# Swapping side chains on a two-helix binder against ribosome-binding factor A

The target is ribosome-binding factor A from Clostridia, a bacterial protein that helps the small ribosomal subunit mature. The binder is a 72-residue minibinder whose contacts come from two helices.

Target sequence: MAVIESEFKKALSEVISEMKDPRISGMTSVTRIEISRDLSCAKAYISVYDDEKKKKSTFETLAHAEHFIKNEIGSKISIRRLPEIRFIPDYSIEYGSRINELLKKV

Starting binder sequence: SEVKEIIEMIRYLENHIEIVEEQLDRMAKKMKTADGEDLEEIEERYRRFKKLLKILKKEYKKYLAKLAKLLQ

The predicted pose of the binder on its target:
């Protein structure tokens, strides 16, 4: 599982970076992937280093584009079953919010 | 506890420094083959991630100092 999760993470990161949708923050990173043993579901933990409005629009847009993203990943990796993707914020509100506040001050 | 919260923030910062450095490496490689508007987009993202990395490293050093002081 660790090998396939690593490959999935790289493919997802590439797909997101190539999406030209302005509703997705350019400051988006895939931090961790957890794939179920039967390959039915992939939890994609996402960090968005941007303000709350942009974070919200990023997660909404990723969720709405899930089918497109899933198909793009399928063209990049060899996997027995292509999982459904859930996009989950990967940080505590406290820690992530502090870094985002510091980014705003500059 | 205060010590636990500081340690958790340090672990968060270490993890995200690594992630951002990997992103910067990937962007640097892509810039070698990109041109025109694609290159400009990657360069802008690179600049924003460089700024983020600088902030993460500064906070990391600050929290390490906080921990050291509390463990005296």
């Amino acid at each position: 599982m660790a090998v396939i999760e690593s490959e999935f993470k790289k493919a997802l990161s590439e797909v997101i970076s190539e999406m030209k949708d302005p509703r997705i923050s350019g400051m988006t990173s895939v931090t961790r992937i957890e794939i179920s043993r039967d390959l039915s579901c992939a939890k994609a933990y996402i960090s968005v280093y941007d303000d709350e409005k942009k974070k919200k629009s990023t997660f909404e847009t990723l969720a709405h584009a899930e089918h497109f993203i899933k198909n793009e990943i399928g063209s990049k990796i060899s996997i027995r079953r292509l999982p459904e993707i859930r996009f989950i914020p990967d940080y505590s509100i406290e820690y992530g919010s502090r870094i985002n506040e510091l980014l705003k001050k500059v | 506890s205060e010590v636990k919260e500081i340690i958790e923030m340090i672990r968060y910062l270490e993890n995200h420094i690594e992630i951002v450095e990997e992103q910067l490496d990937r962007m640097a490689k892509k810039m070698k083959t990109a041109d025109g508007e694609d290159l400009e987009e990657i360069e802008e993202r690179y600049r924003r991630f460089k700024k983020l990395l600088k902030i993460l490293k500064k906070e990391y050093k600050k929290y390490l100092a906080k921990l050291a002081k509390l463990l005296q």

The site on the target mixes greasy and charged ground. Target residues M27, Y49, I99, L102, L103 and V106 offer nonpolar or aromatic surface, and helix 2 of the binder lies against them through F49, L52, I55 and L56. Charged target residues sit around this patch: K20 faces binder D38 and E41, D50 faces binder R48, and R98 lies near binder E59. Helix 1 of the binder covers a more polar stretch, where Q23 hydrogen-bonds to S29 and to the backbone of T28, and E8, M9 and Y12 meet the target's Y95.

Structures and binding effects alike are computed by a model, not measured, so whether any of these designs really binds is unknown. Each trial is compared with the best design so far.

## Trial 1: K51L

The swap K51L, on helix 2, is predicted to be neutral, and the starting design stays the best so far. K51 rests against the target's V106. L51 keeps that contact and adds L103. Leucine suits such nonpolar neighbors, but the lysine's carbon chain may already cover V106 well enough that the extra contact adds little.

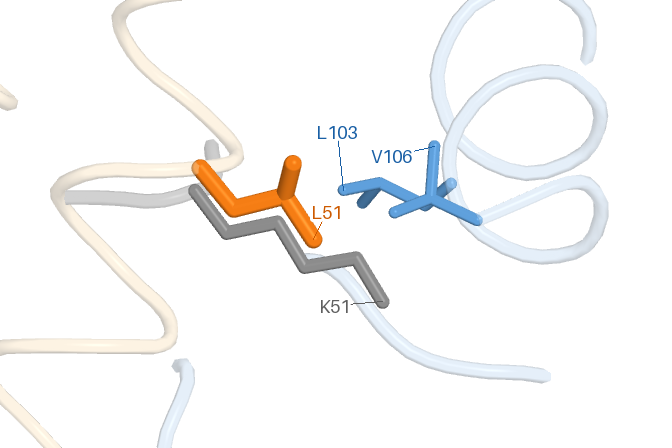
Close-up of K51L, with the old side chain in gray, the new one in orange, and target residues L103 and V106 in blue. In every panel, a dashed line is a polar contact in that particular model; the text counts only contacts that most of the models share.

## Trial 2: L52Y

L52Y is predicted to weaken binding, so it is not carried forward. In the middle of helix 2, L52 touches the target's M27, Y49 and L103. Y52 keeps Y49 and L103 and reaches I99, but loses M27. Elsewhere, binder E59 gives up its salt bridge with the target's R98, while Y12 and L13 pick up contacts with G96 and I99. A likely reason is size: the bulkier ring seems to disturb a spot that leucine fills neatly.

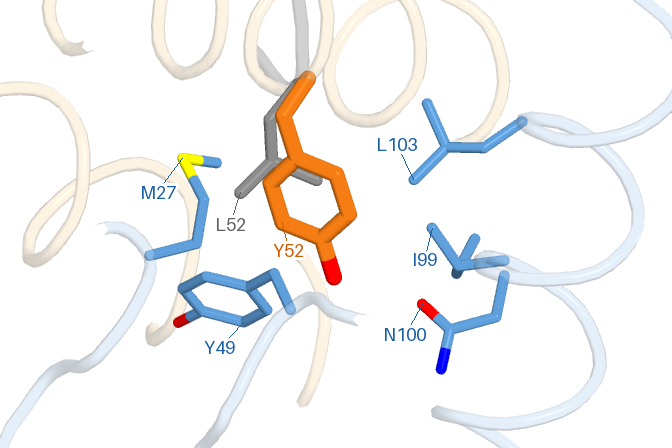
Close-up of L52Y, showing the leucine and the tyrosine with target residues M27, Y49, I99, N100 and L103.

## Trial 3: E5Q

By the model, E5Q makes no real difference, and the best design so far is unchanged. Position 5 lies near the start of helix 1, where E5 only grazes the target's Y95. Q5 does the same. The swap removes a negative charge but keeps a similar size, and with so light a contact the charge probably matters little here.

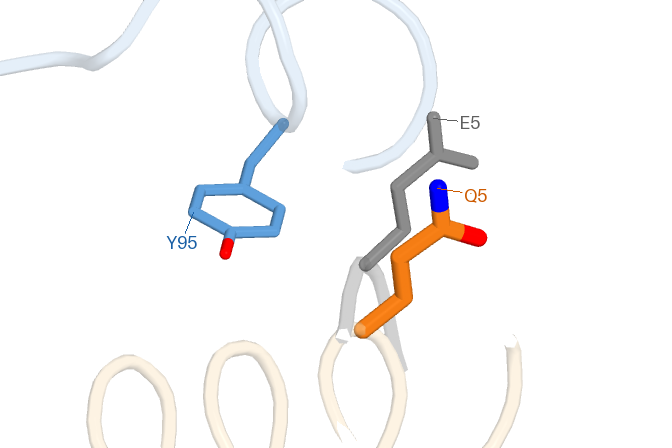
Close-up of E5Q, showing both side chains near target residue Y95.

## Trial 4: L56T

Computed binding goes down with L56T, and the swap is dropped. L56, on helix 2, sits against the target's I99, one nonpolar side chain on another. T56 loses that contact and forms a hydrogen bond to Y95 instead. Threonine is smaller and more polar, so the new hydrogen bond probably does not repay the lost nonpolar contact.

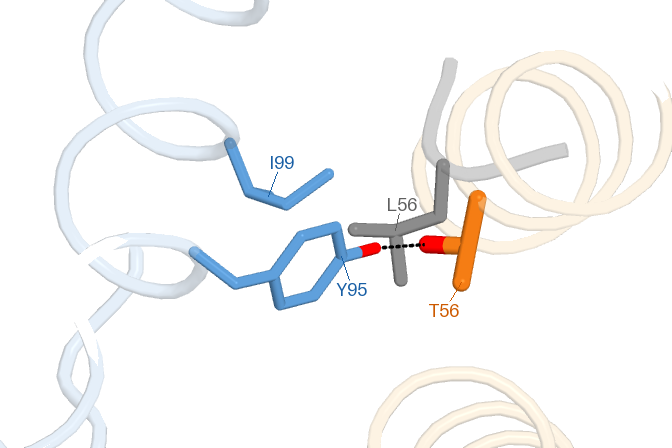
Close-up of L56T, showing the leucine and the threonine with target residues Y95 and I99.

## Trial 5: E41Y

E41Y is predicted to be neutral, leaving the best design so far as it was. E41, early in helix 2, forms a salt bridge with the target's K20, which binder D38 also engages. Y41 gives up the charge pairing but still lies against K20. The ring's contact may roughly make up for the lost salt bridge, which in any case does not look essential.

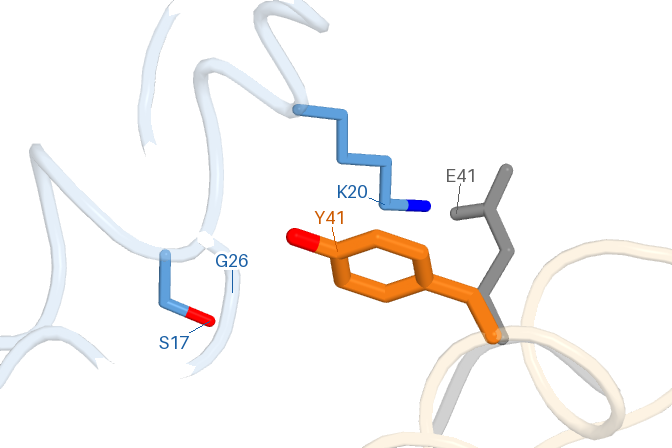
Close-up of E41Y, showing the glutamate and the tyrosine with target residues S17, K20 and G26.

## Trial 6: Q23H

With Q23H the design is less likely to bind, by the model, and Q23 stays. On helix 1, Q23 hydrogen-bonds to both S29 and the backbone of T28. H23 keeps the bond to S29 and lies against that residue, but loses the one to T28. The swap also trades a flexible amide for a ring, which may suit this polar spot less well.

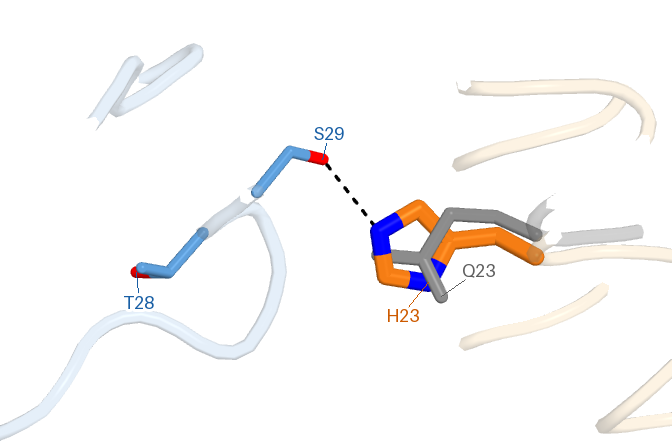
Close-up of Q23H, showing the glutamine and the histidine with target residues T28 and S29.

## Trial 7: E41L

E41L returns to position 41 and is predicted to be beneficial; it is carried forward, and the design with L41 becomes the best so far. The salt bridge from E41 to the target's K20 disappears, and L41 makes no lasting contact with the target in its place. The contacts therefore do not explain the gain. They suggest only that a negative charge at 41 is not needed, with D38 still available to K20.

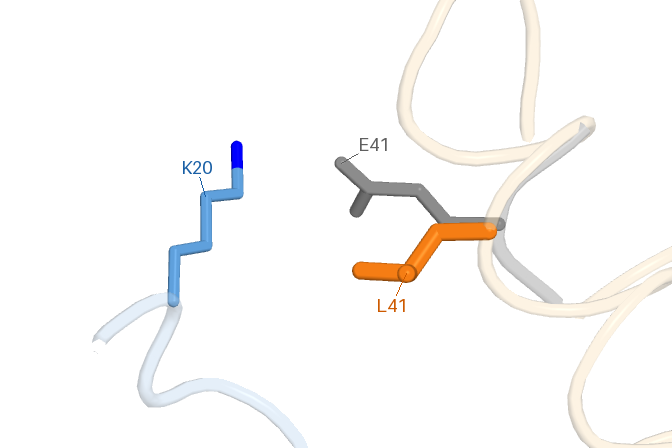
Close-up of E41L, showing the glutamate and the leucine with target residue K20.

## Trial 8: K50Q

K50Q, made on the design with L41, is predicted to be neutral and is not kept. K50 is on helix 2 but has no lasting contact with the target, and neither does Q50. Losing a positive charge here changes little, presumably because the side chain sits away from the interface.

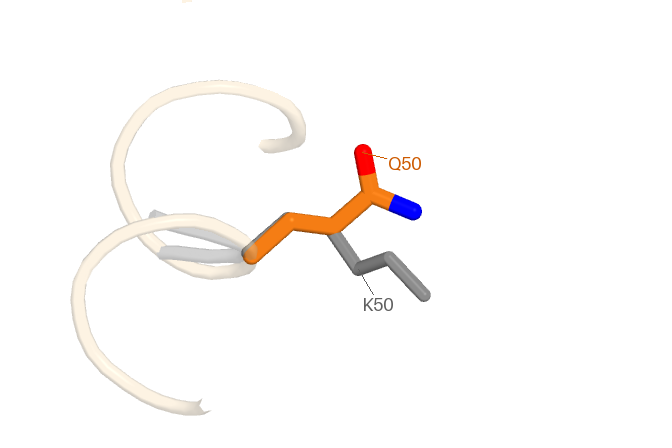
Close-up of K50Q, showing the lysine and the glutamine, with no target residue close enough to be drawn.

## Trial 9: Y12H

Y12H is predicted to strengthen binding by a large margin, and it joins E41L in the best design so far. In the design it replaces, Y12 on helix 1 lies against the target's S92 and Y95. H12 keeps only S92, and binder E8 loses its contacts with Y95 as well. In exchange, M9 and L13 now rest on the target's I93, and H16 gains a hydrogen bond to S92. A plausible reading is that the smaller, more polar histidine suits the serine and leaves room for its neighbors to settle on I93.

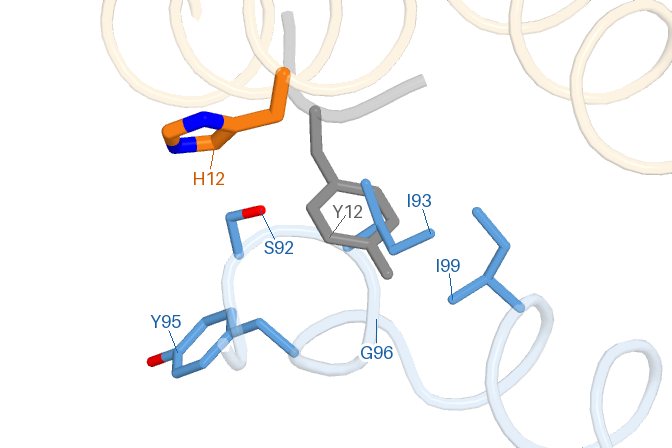
Close-up of Y12H, showing the tyrosine and the histidine with target residues S92, I93, Y95, G96 and I99.

## Trial 10: I19V

I19V brings another predicted improvement, and V19 is carried forward alongside L41 and H12. I19, midway along helix 1, sits against the target's T31. V19 is one carbon shorter and makes only light contact with K9, S29, V30 and T31. Around it, though, N15 now hydrogen-bonds to the backbone of T31, H16 to D90, and Q23 lies against S29. The smaller side chain may let helix 1 settle closer to these polar partners.

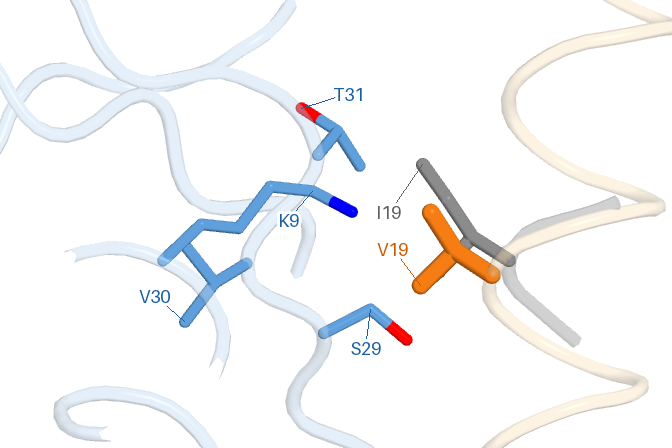
Close-up of I19V, showing the isoleucine and the valine with target residues K9, S29, V30 and T31.

## Trial 11: Q23N

Q23N comes out level with the best design so far and is not adopted. N23 is a shorter version of the same amide. It keeps the hydrogen bond to S29 but loses the one to the backbone of T28, while binder R26 gains a contact with S13. Since H23 also lost the T28 bond and fared worse, that loss alone does not settle the outcome; keeping the amide may be what matters.

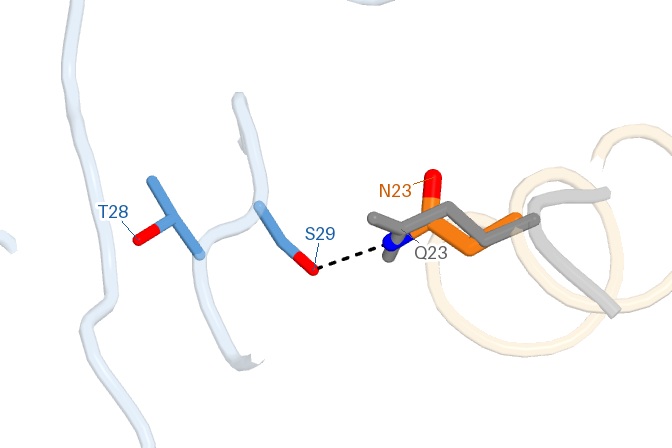
Close-up of Q23N, showing the glutamine and the asparagine with target residues T28 and S29.

## Trial 12: E59A

The model sees no meaningful change with E59A, so E59 remains. In the best design so far, this helix 2 residue no longer pairs with the target's R98 but rests on I99. A59 keeps that contact with a much smaller side chain. The glutamate's charge and length thus seem to add little here.

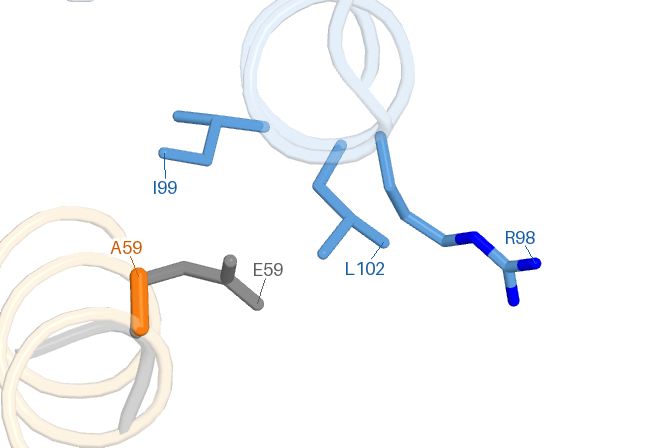
Close-up of E59A, showing the glutamate and the alanine with target residues R98, I99 and L102.

## Trial 13: K30R

K30R is predicted to be neutral, and K30 stays. Toward the end of helix 1, K30 hydrogen-bonds to the target's S17, and R30 does the same. Both side chains are long and positively charged, so it is reasonable that either serves.

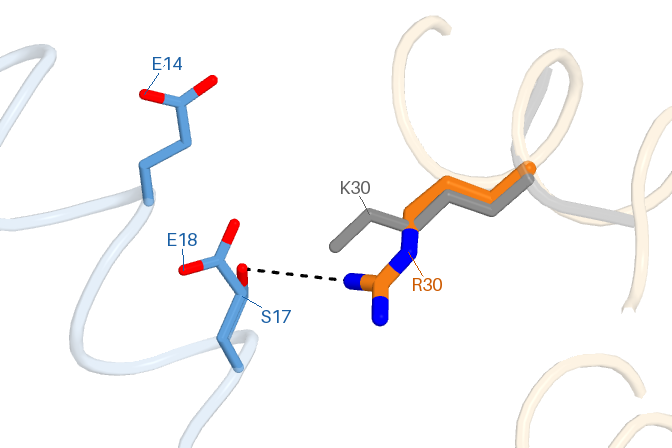
Close-up of K30R, showing the lysine and the arginine with target residues E14, S17 and E18.

## Trial 14: F49I

F49I is predicted to be strongly deleterious, and F49 is kept. On helix 2, F49 lies against the target's M27. With I49 the model no longer settles on a trustworthy placement of the binder, so the new contacts cannot be read. Isoleucine is still nonpolar, which suggests that the size or aromatic character of phenylalanine is what matters here.

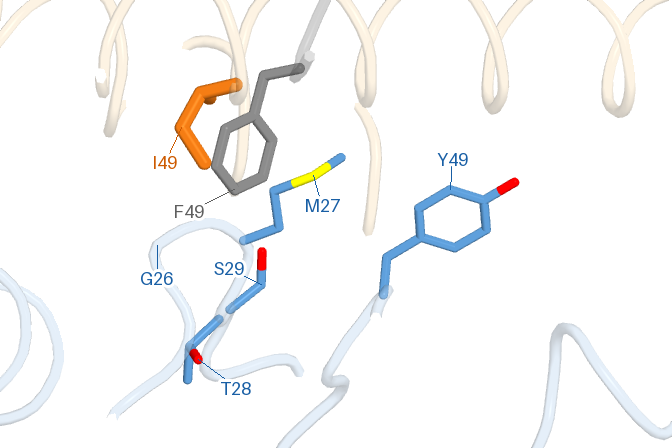
Close-up of F49I, showing the phenylalanine and the isoleucine with target residues G26, M27, T28, S29 and Y49.

## Trial 15: E43K

E43K leaves computed binding about where it was, and the best design so far does not change. The swap reverses a charge on helix 2, yet neither E43 nor K43 has a lasting contact with the target. Distance from the interface probably explains the indifference.

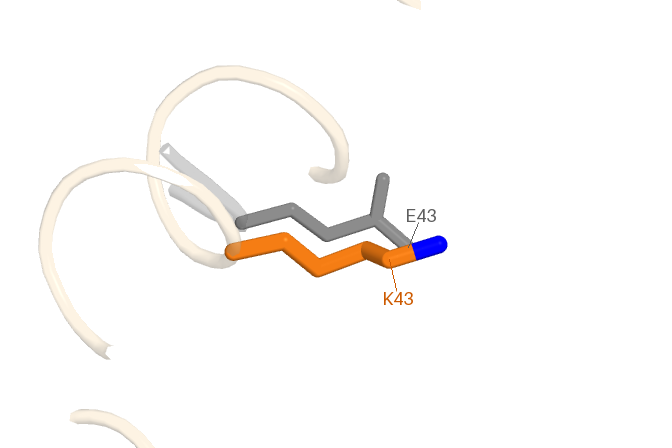
Close-up of E43K, showing the glutamate and the lysine, with no target residue close enough to be drawn.

## Trial 16: K4E

K4E is likewise predicted to be neutral and is not carried forward. This position near the start of helix 1 also undergoes a charge reversal, and again neither side chain keeps a contact with the target, which likely accounts for the result.

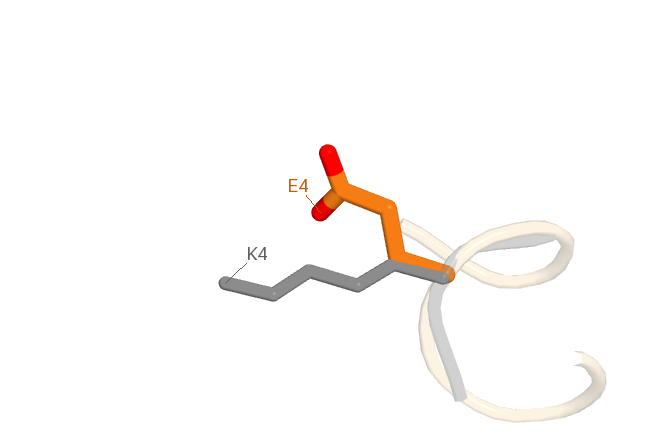
Close-up of K4E, showing the lysine and the glutamate, with no target residue close enough to be drawn.

## The best design overall

The best design is the one reached in trial 10, carrying E41L, Y12H and I19V. It is predicted to bind far better than the starting design, and its modelled interface is confident.

Final binder sequence: SEVKEIIEMIRHLENHIEVVEEQLDRMAKKMKTADGEDLELIEERYRRFKKLLKILKKEYKKYLAKLAKLLQ

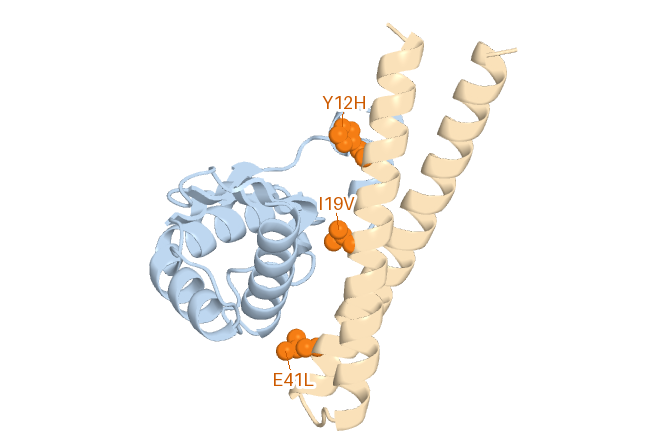
The whole final complex, with the target in pale blue, the binder in pale orange, and the side chains that differ from the start as orange spheres.

## What this target wants from a binder

On helix 2, the predictions favor nonpolar side chains of the right shape against the target's greasy patch. Position 49 wants phenylalanine near M27; isoleucine there carries the heaviest predicted cost of any swap. Positions 52 and 56 favor leucine: a bulkier tyrosine at 52 and a smaller, polar threonine at 56 are both predicted to weaken binding.

On helix 1, the predictions favor modest size and polar character. Histidine at 12, beside S92, and valine at 19, near T31, both come with new contacts from neighboring residues, though whether those contacts cause the gains is an inference. Position 23 seems to want an amide facing S29: glutamine and asparagine come out level, while histidine does worse.

Charge needs a more selective hand. At 41, the salt bridge to K20 appears dispensable, since tyrosine matches glutamate and leucine beats it, for reasons the contacts leave open. At 30, either lysine or arginine serves beside S17. The pairings of D38 with K20 and R48 with D50 persist in the final model but were never tested by a swap, so their worth is unproven. K62 also sits close to the like-charged R98, another untested point.

What to avoid, then, is trimming or polarizing the nonpolar core of helix 2, or crowding it with a larger ring. Little should be expected from swaps at positions 4, 43 and 50, which do not touch the target.